# Fitting a two-helix minibinder to protein phosphatase 1 regulatory subunit 3D

How does a pair of helices grip a surface that mixes oily rings with charges? This site on protein phosphatase 1 regulatory subunit 3D spreads prolines, aromatic side chains and polar groups across strands, loops and a short helix. A binder has to cover the nonpolar parts without cutting polar groups off from water or a partner.

The target sequence: PLQCLVPASPPPVEAADFGERLRRQLVCLERVTCSDLGISGTVRVLNLAFEKQVTVRYTFSGWRSVHEAVARWRGPAGAEGTEDVFAFGFPVPPFLLELGSRVHFALRYRVAGAEHWDNNDGCDYSLTCRNHALHMPRGECEESWIHFI

The starting binder, 71 residues long: QSSKKLIAFLLRLKYYKFRKSFKRFAKAFQAKIKSKSKSSSKEVVDELSDWARQFSKIFKTELIVLLKKAQ

Every structure and binding change here comes from computation, and none is measured. Each variant is built on and compared with the template, meaning the best design so far. Replacements are always in the binder.

## 1. A26G/I58R

Problem: A26, in helix 1, has no steady target contact, while I58, in helix 2, nestles among target Y58, F60, H67, P91 and P93. Is A26G/I58R a good idea or a bad one?

Solution: A bad idea: predicted binding drops sharply, and no reliable pose emerges. Arginine probably suits this ring-lined patch poorly, though glycine may also weaken helix 1.

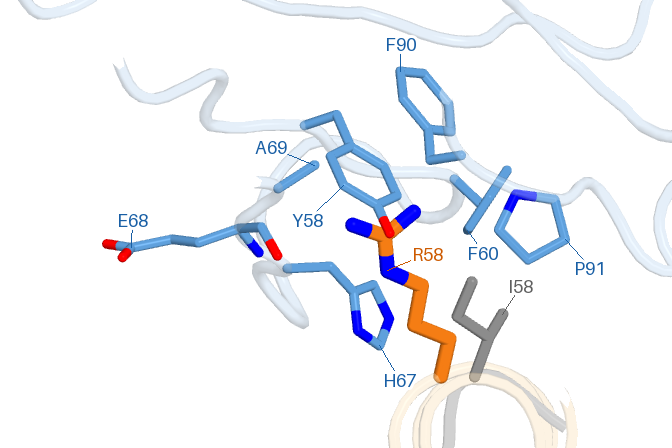
I58R, with the old side chain in gray, the new one in orange and target residues, including Y58, F60, H67 and P91, in blue. Only one of the repeated predictions is pictured each time, with dashes for its possible hydrogen bonds; some don't hold up in repeat predictions, and the text doesn't count them.

## 2. K27H/I58H

Problem: K27, in helix 1, makes no lasting contact, and I58 sits in that same patch. Is K27H/I58H harmful or helpful to the complex?

Solution: Very harmful, the model predicts, and it cannot place the binder with confidence. Histidine may be too polar to stand in for isoleucine, but either replacement could be responsible.

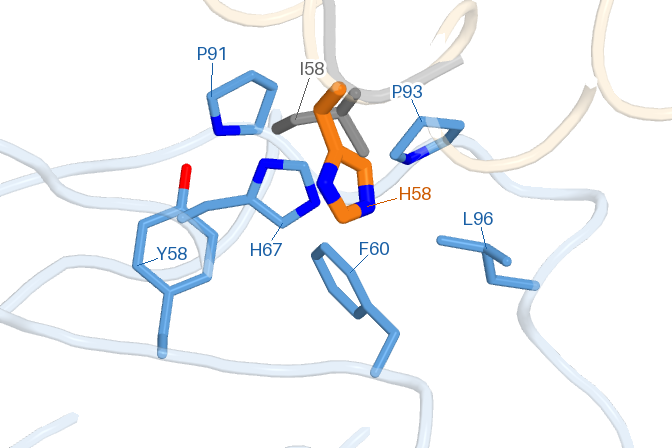
I58H beside target Y58, F60, H67, P91, P93 and L96.

## 3. R12L/W51M

Problem: R12, in helix 1, has no regular partner; W51, in helix 2, rests on target L37 and P91. Up, down or flat: where does binding go after R12L/W51M?

Solution: Up, by prediction, and this becomes the template. The pose shifts, M51 meets target F90 and P91, and binder S21 leaves target P94. L12 makes no steady contact. Flexible methionine may fit the strand better than bulky tryptophan, though its effect is not isolated.

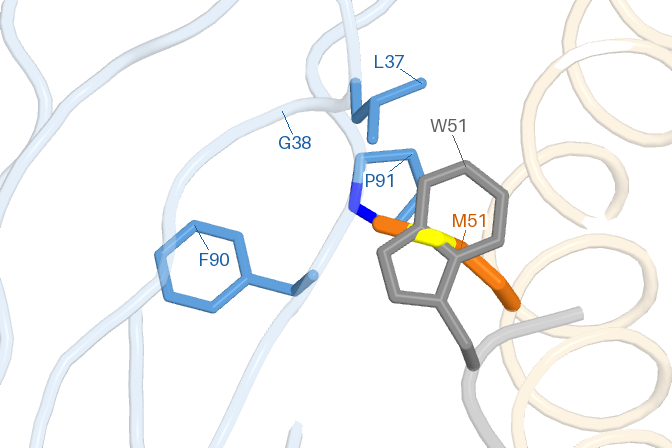
W51M with target L37, G38, F90 and P91.

## 4. L10F

Problem: In the template, L10 of helix 1 touches target I149. Is L10F a good or bad idea?

Solution: Neither, really. Predicted binding holds steady, so the template stays. F10 finds no steady partner, and binder K14 takes over from F18 against target F95, changes that may roughly cancel.

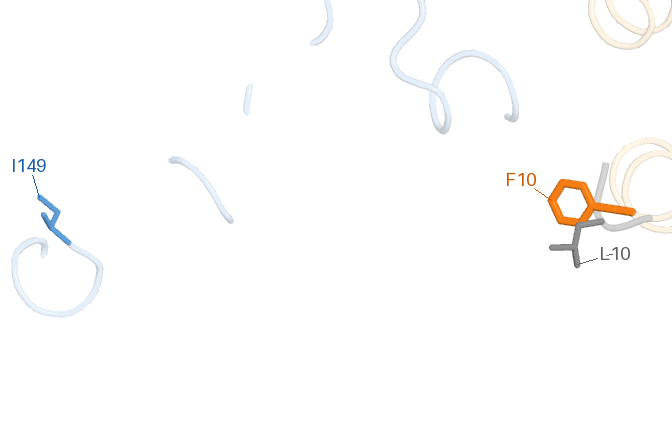
L10F near target I149.

## 5. D50L/F55Y

Problem: In helix 2, D50 forms a salt bridge with target R72, and F55 lies against target P91 and P93. Does D50L/F55Y harm or help?

Solution: Neither; it is computed to be roughly neutral and is not kept. The salt bridge goes, while Y55 holds both prolines. In a shifted pose, binder S21 and F25 gain target P94 and P91, as binder F18 and M51 lose target F95 and F90. The gains may offset the losses.

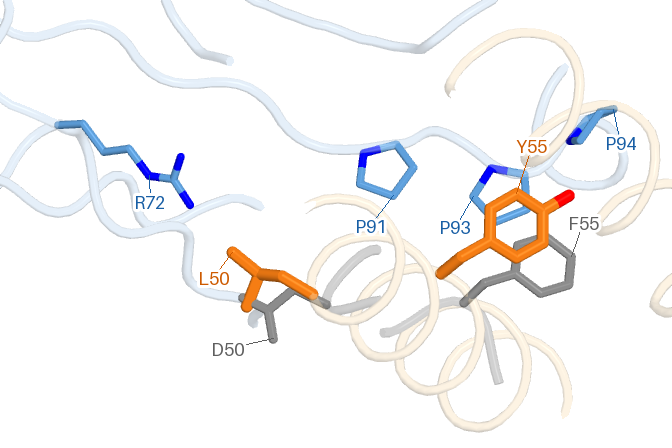
D50L/F55Y with target R72, P91, P93 and P94.

## 6. F55Q/L66F

Problem: F55 covers those two prolines, and L66, farther along helix 2, touches target F95 and L99. Is binding up, down or flat after F55Q/L66F?

Solution: Down in the model, with no trustworthy pose. Polar glutamine may cover proline rings poorly, or the larger F66 may crowd its neighbours.

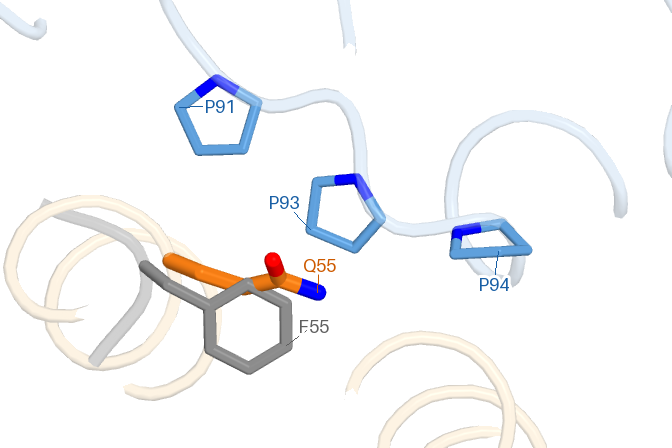
F55Q beside target P91, P93 and P94.

## 7. E47M

Problem: E47, in helix 2, only grazes target R72. Good idea or bad idea: E47M?

Solution: A good idea. Predicted affinity rises, and the variant becomes the template. M47 lies along target A87, F88 and G89, suggesting that a long nonpolar chain can use strand surface that glutamate cannot. As the pose adjusts, binder F22 replaces F59 against target F95, and binder I58 loses target Y58.

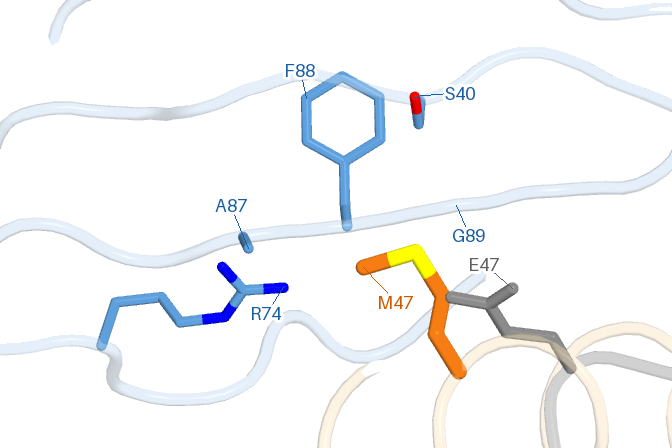
E47M with target S40, R74, A87, F88 and G89.

## 8. F29T/I58H

Problem: F29, in helix 1, leans on target L37 and P91, while I58 now touches target F60, H67 and P91. Is F29T/I58H harmful or helpful?

Solution: Predicted to be very harmful. The binder takes a different pose, with T29 lacking steady contact and H58 touching target R64 and hydrogen bonding to its backbone. That bond probably cannot repay the loss of nonpolar packing around target P91.

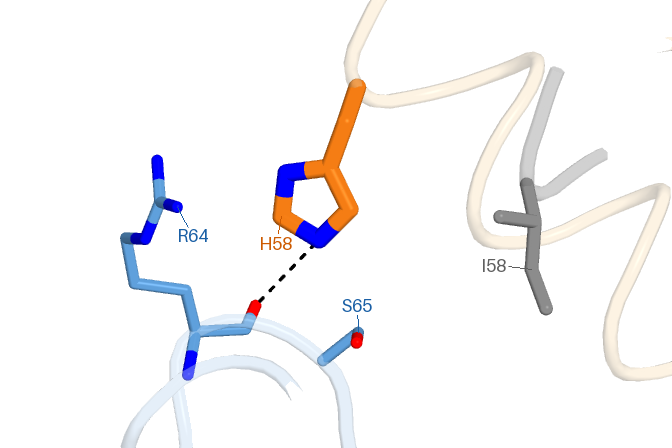
I58H with target R64 and S65.

## 9. Q30W/E62D

Problem: Q30, in helix 1, touches target F148. E62, in helix 2, hydrogen bonds to target S65 and H67 and rests against F60 and L96. Up, down or flat after Q30W/E62D?

Solution: Far down, as computed, and the pose is uncertain. Aspartate keeps the charge but may be too short for those hydrogen bonds. The bulky tryptophan could also contribute.

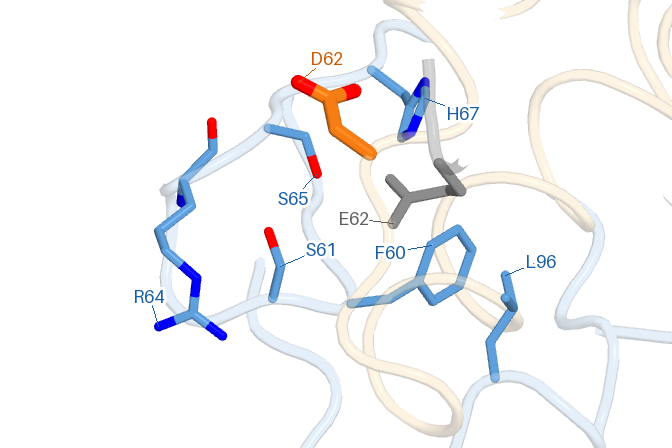
E62D among target F60, R64, S65, H67 and L96.

## 10. V65E

Problem: Binder V65, in helix 2, just brushes target S65. Is V65E a good or bad idea?

Solution: A bad idea; modelled binding drops. E65 settles against target S65, and the shifted pose returns binder I58 to target Y58. These added contacts do not explain the decline, though partly burying a charge may carry a cost.

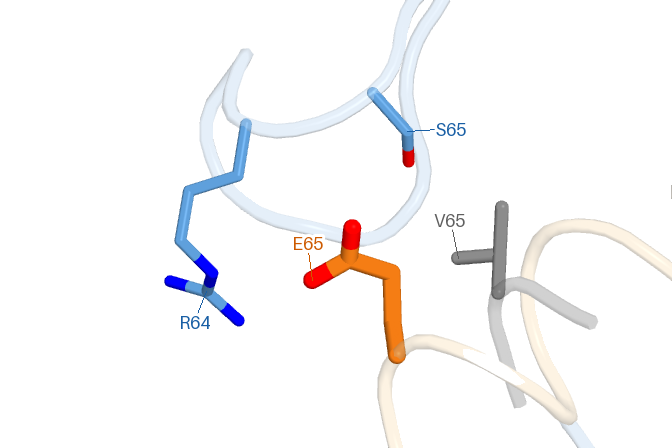
V65E beside target R64 and S65.

## 11. S21E

Problem: S21, in helix 1, now sits against target F95. Does S21E help or harm the complex?

Solution: It harms it, according to the prediction. E21 still touches target F95, but the pose moves. The contacts offer no clear reason for the loss.

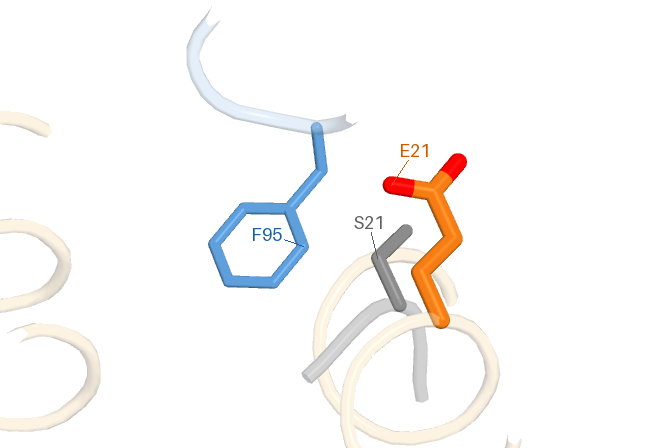
S21E next to target F95.

## 12. K27R

Problem: K27 still has no steady target contact, and arginine preserves its charge. Does K27R send binding up, down or nowhere?

Solution: Steeply down, in the model. R27 has no steady partner either, yet the binder shifts. Its S21 and F22 give up target F95 to K14 and F59, and its F25 loses target P93. Why so mild a replacement does this is unclear, and it cautions against blaming variant 2 on I58H alone.

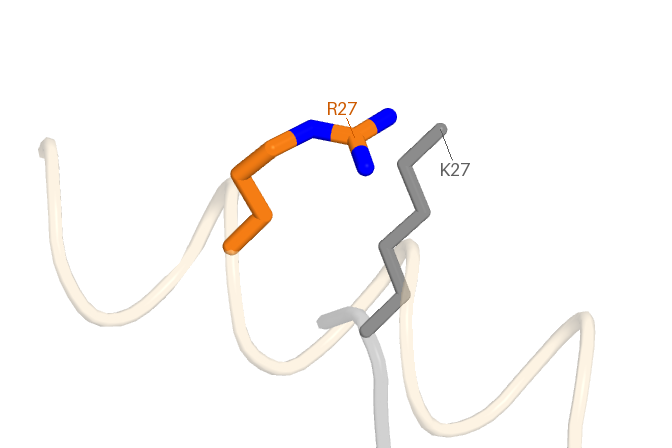
K27R, with no target residue close enough to draw.

## 13. K32Y/E62L

Problem: K32, in helix 1, forms a salt bridge with target D36 and touches L37. E62 hydrogen bonds to target S65 and H67. Is K32Y/E62L a good idea or a bad one?

Solution: A bad one: expected binding falls a long way, leaving no dependable pose. Tyrosine cannot make the salt bridge, nor leucine the hydrogen bonds, and either loss could matter.

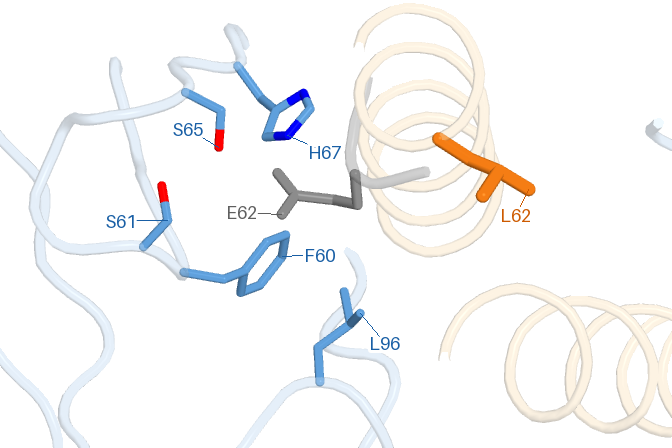
E62L with target F60, S61, S65, H67 and L96.

## 14. S21E/F55L

Problem: S21 touches target F95, and F55 now contacts target P91 and F148. Is S21E/F55L harmful or helpful?

Solution: Helpful, by prediction, and it becomes the template. E21 stays on target F95, L55 keeps only target P91, and a shift brings binder I58 back to target Y58. Since S21E alone hurts the same template, F55L appears to make the difference, at least alongside E21. A smaller, still nonpolar side chain may let helix 2 seat better.

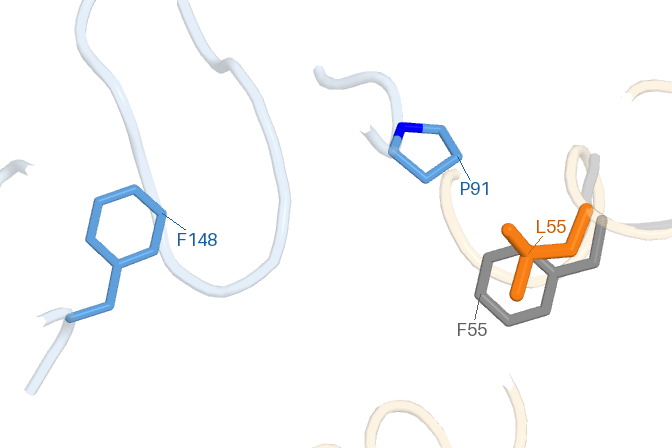
F55L with target P91 and F148.

## 15. K23P

Problem: K23 lies within helix 1 and has no consistent target contact. Up, down or flat: binding after K23P?

Solution: Predicted to be far down, with no convincing placement. Proline lacks the backbone NH that a helix uses for hydrogen bonding, so it probably distorts the stretch carrying binder F22 and F25.

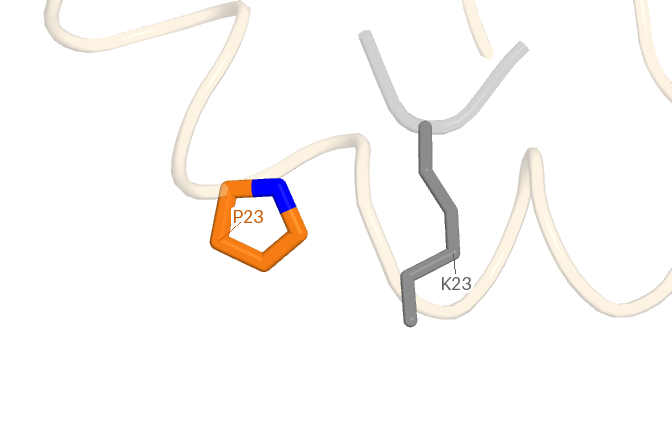
K23P, with no target residue near enough to show.

## 16. F18W/S56P

Problem: F18, in helix 1, contacts target F95 and L96; S56, in helix 2, has no steady partner. Is F18W/S56P a good or bad idea?

Solution: Neither. Computed binding stays about the same, and the template stands. W18 keeps only target L96, and P56 makes no steady contact. Binder V44 and M51 gain target I149 and W145, and binder K57 hydrogen bonds to the backbone of target V66. These gains may offset any strain from proline.

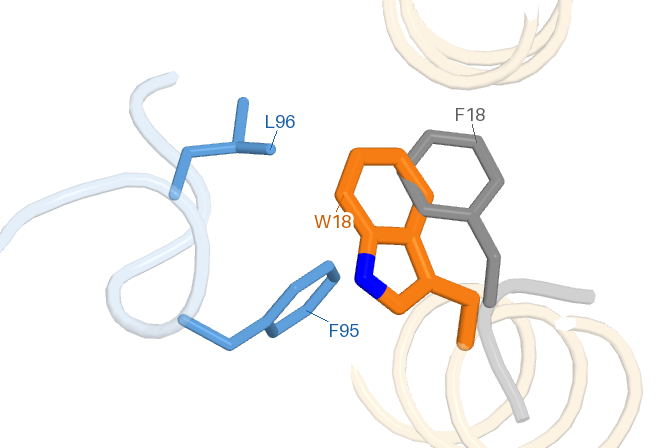
F18W beside target F95 and L96.

## What this target wants

The best design is variant 14, which carries R12L/S21E/E47M/W51M/F55L and is predicted to bind far better than the start.

Its sequence: QSSKKLIAFLLLLKYYKFRKEFKRFAKAFQAKIKSKSKSSSKEVVDMLSDMARQLSKIFKTELIVLLKKAQ

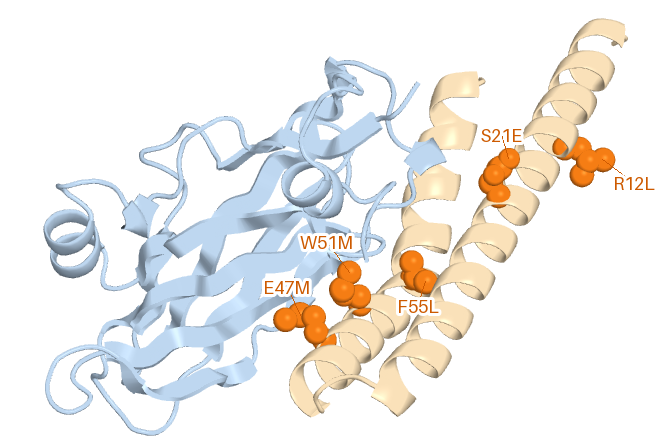
The final complex, with the target in pale blue, the binder in pale orange and side chains that differ from the start as orange spheres.

The predictions favor nonpolar cover over target L37 and the stretch from A87 to L96. In the confidently modelled final interface, helix 1 supplies aromatic rings: binder F18 and F22 meet target F95, while binder F25 and F29 meet target L37 and P91. Helix 2 does well with flexible or compact side chains: methionines at 47 and 51 along the target strand, leucine at 55 on target P91, and isoleucine at 58 among target Y58, F60 and H67.

Around that core, the predictions favor keeping binder E62 for target S65 and H67, and binder K32 for target D36, although the evidence comes from paired replacements. Binder Q54 adds hydrogen bonds to target Y58 and the G89 backbone. The salt bridge from binder D50 to target R72 looks more negotiable.

The model disfavors variants with polar or charged residues at binder 29 or 58, glutamine at 55, glutamate at 65, or glutamate at 21 without L55. Positions without steady contacts need care too: proline at 23 and even arginine at 27 each bring a large predicted loss.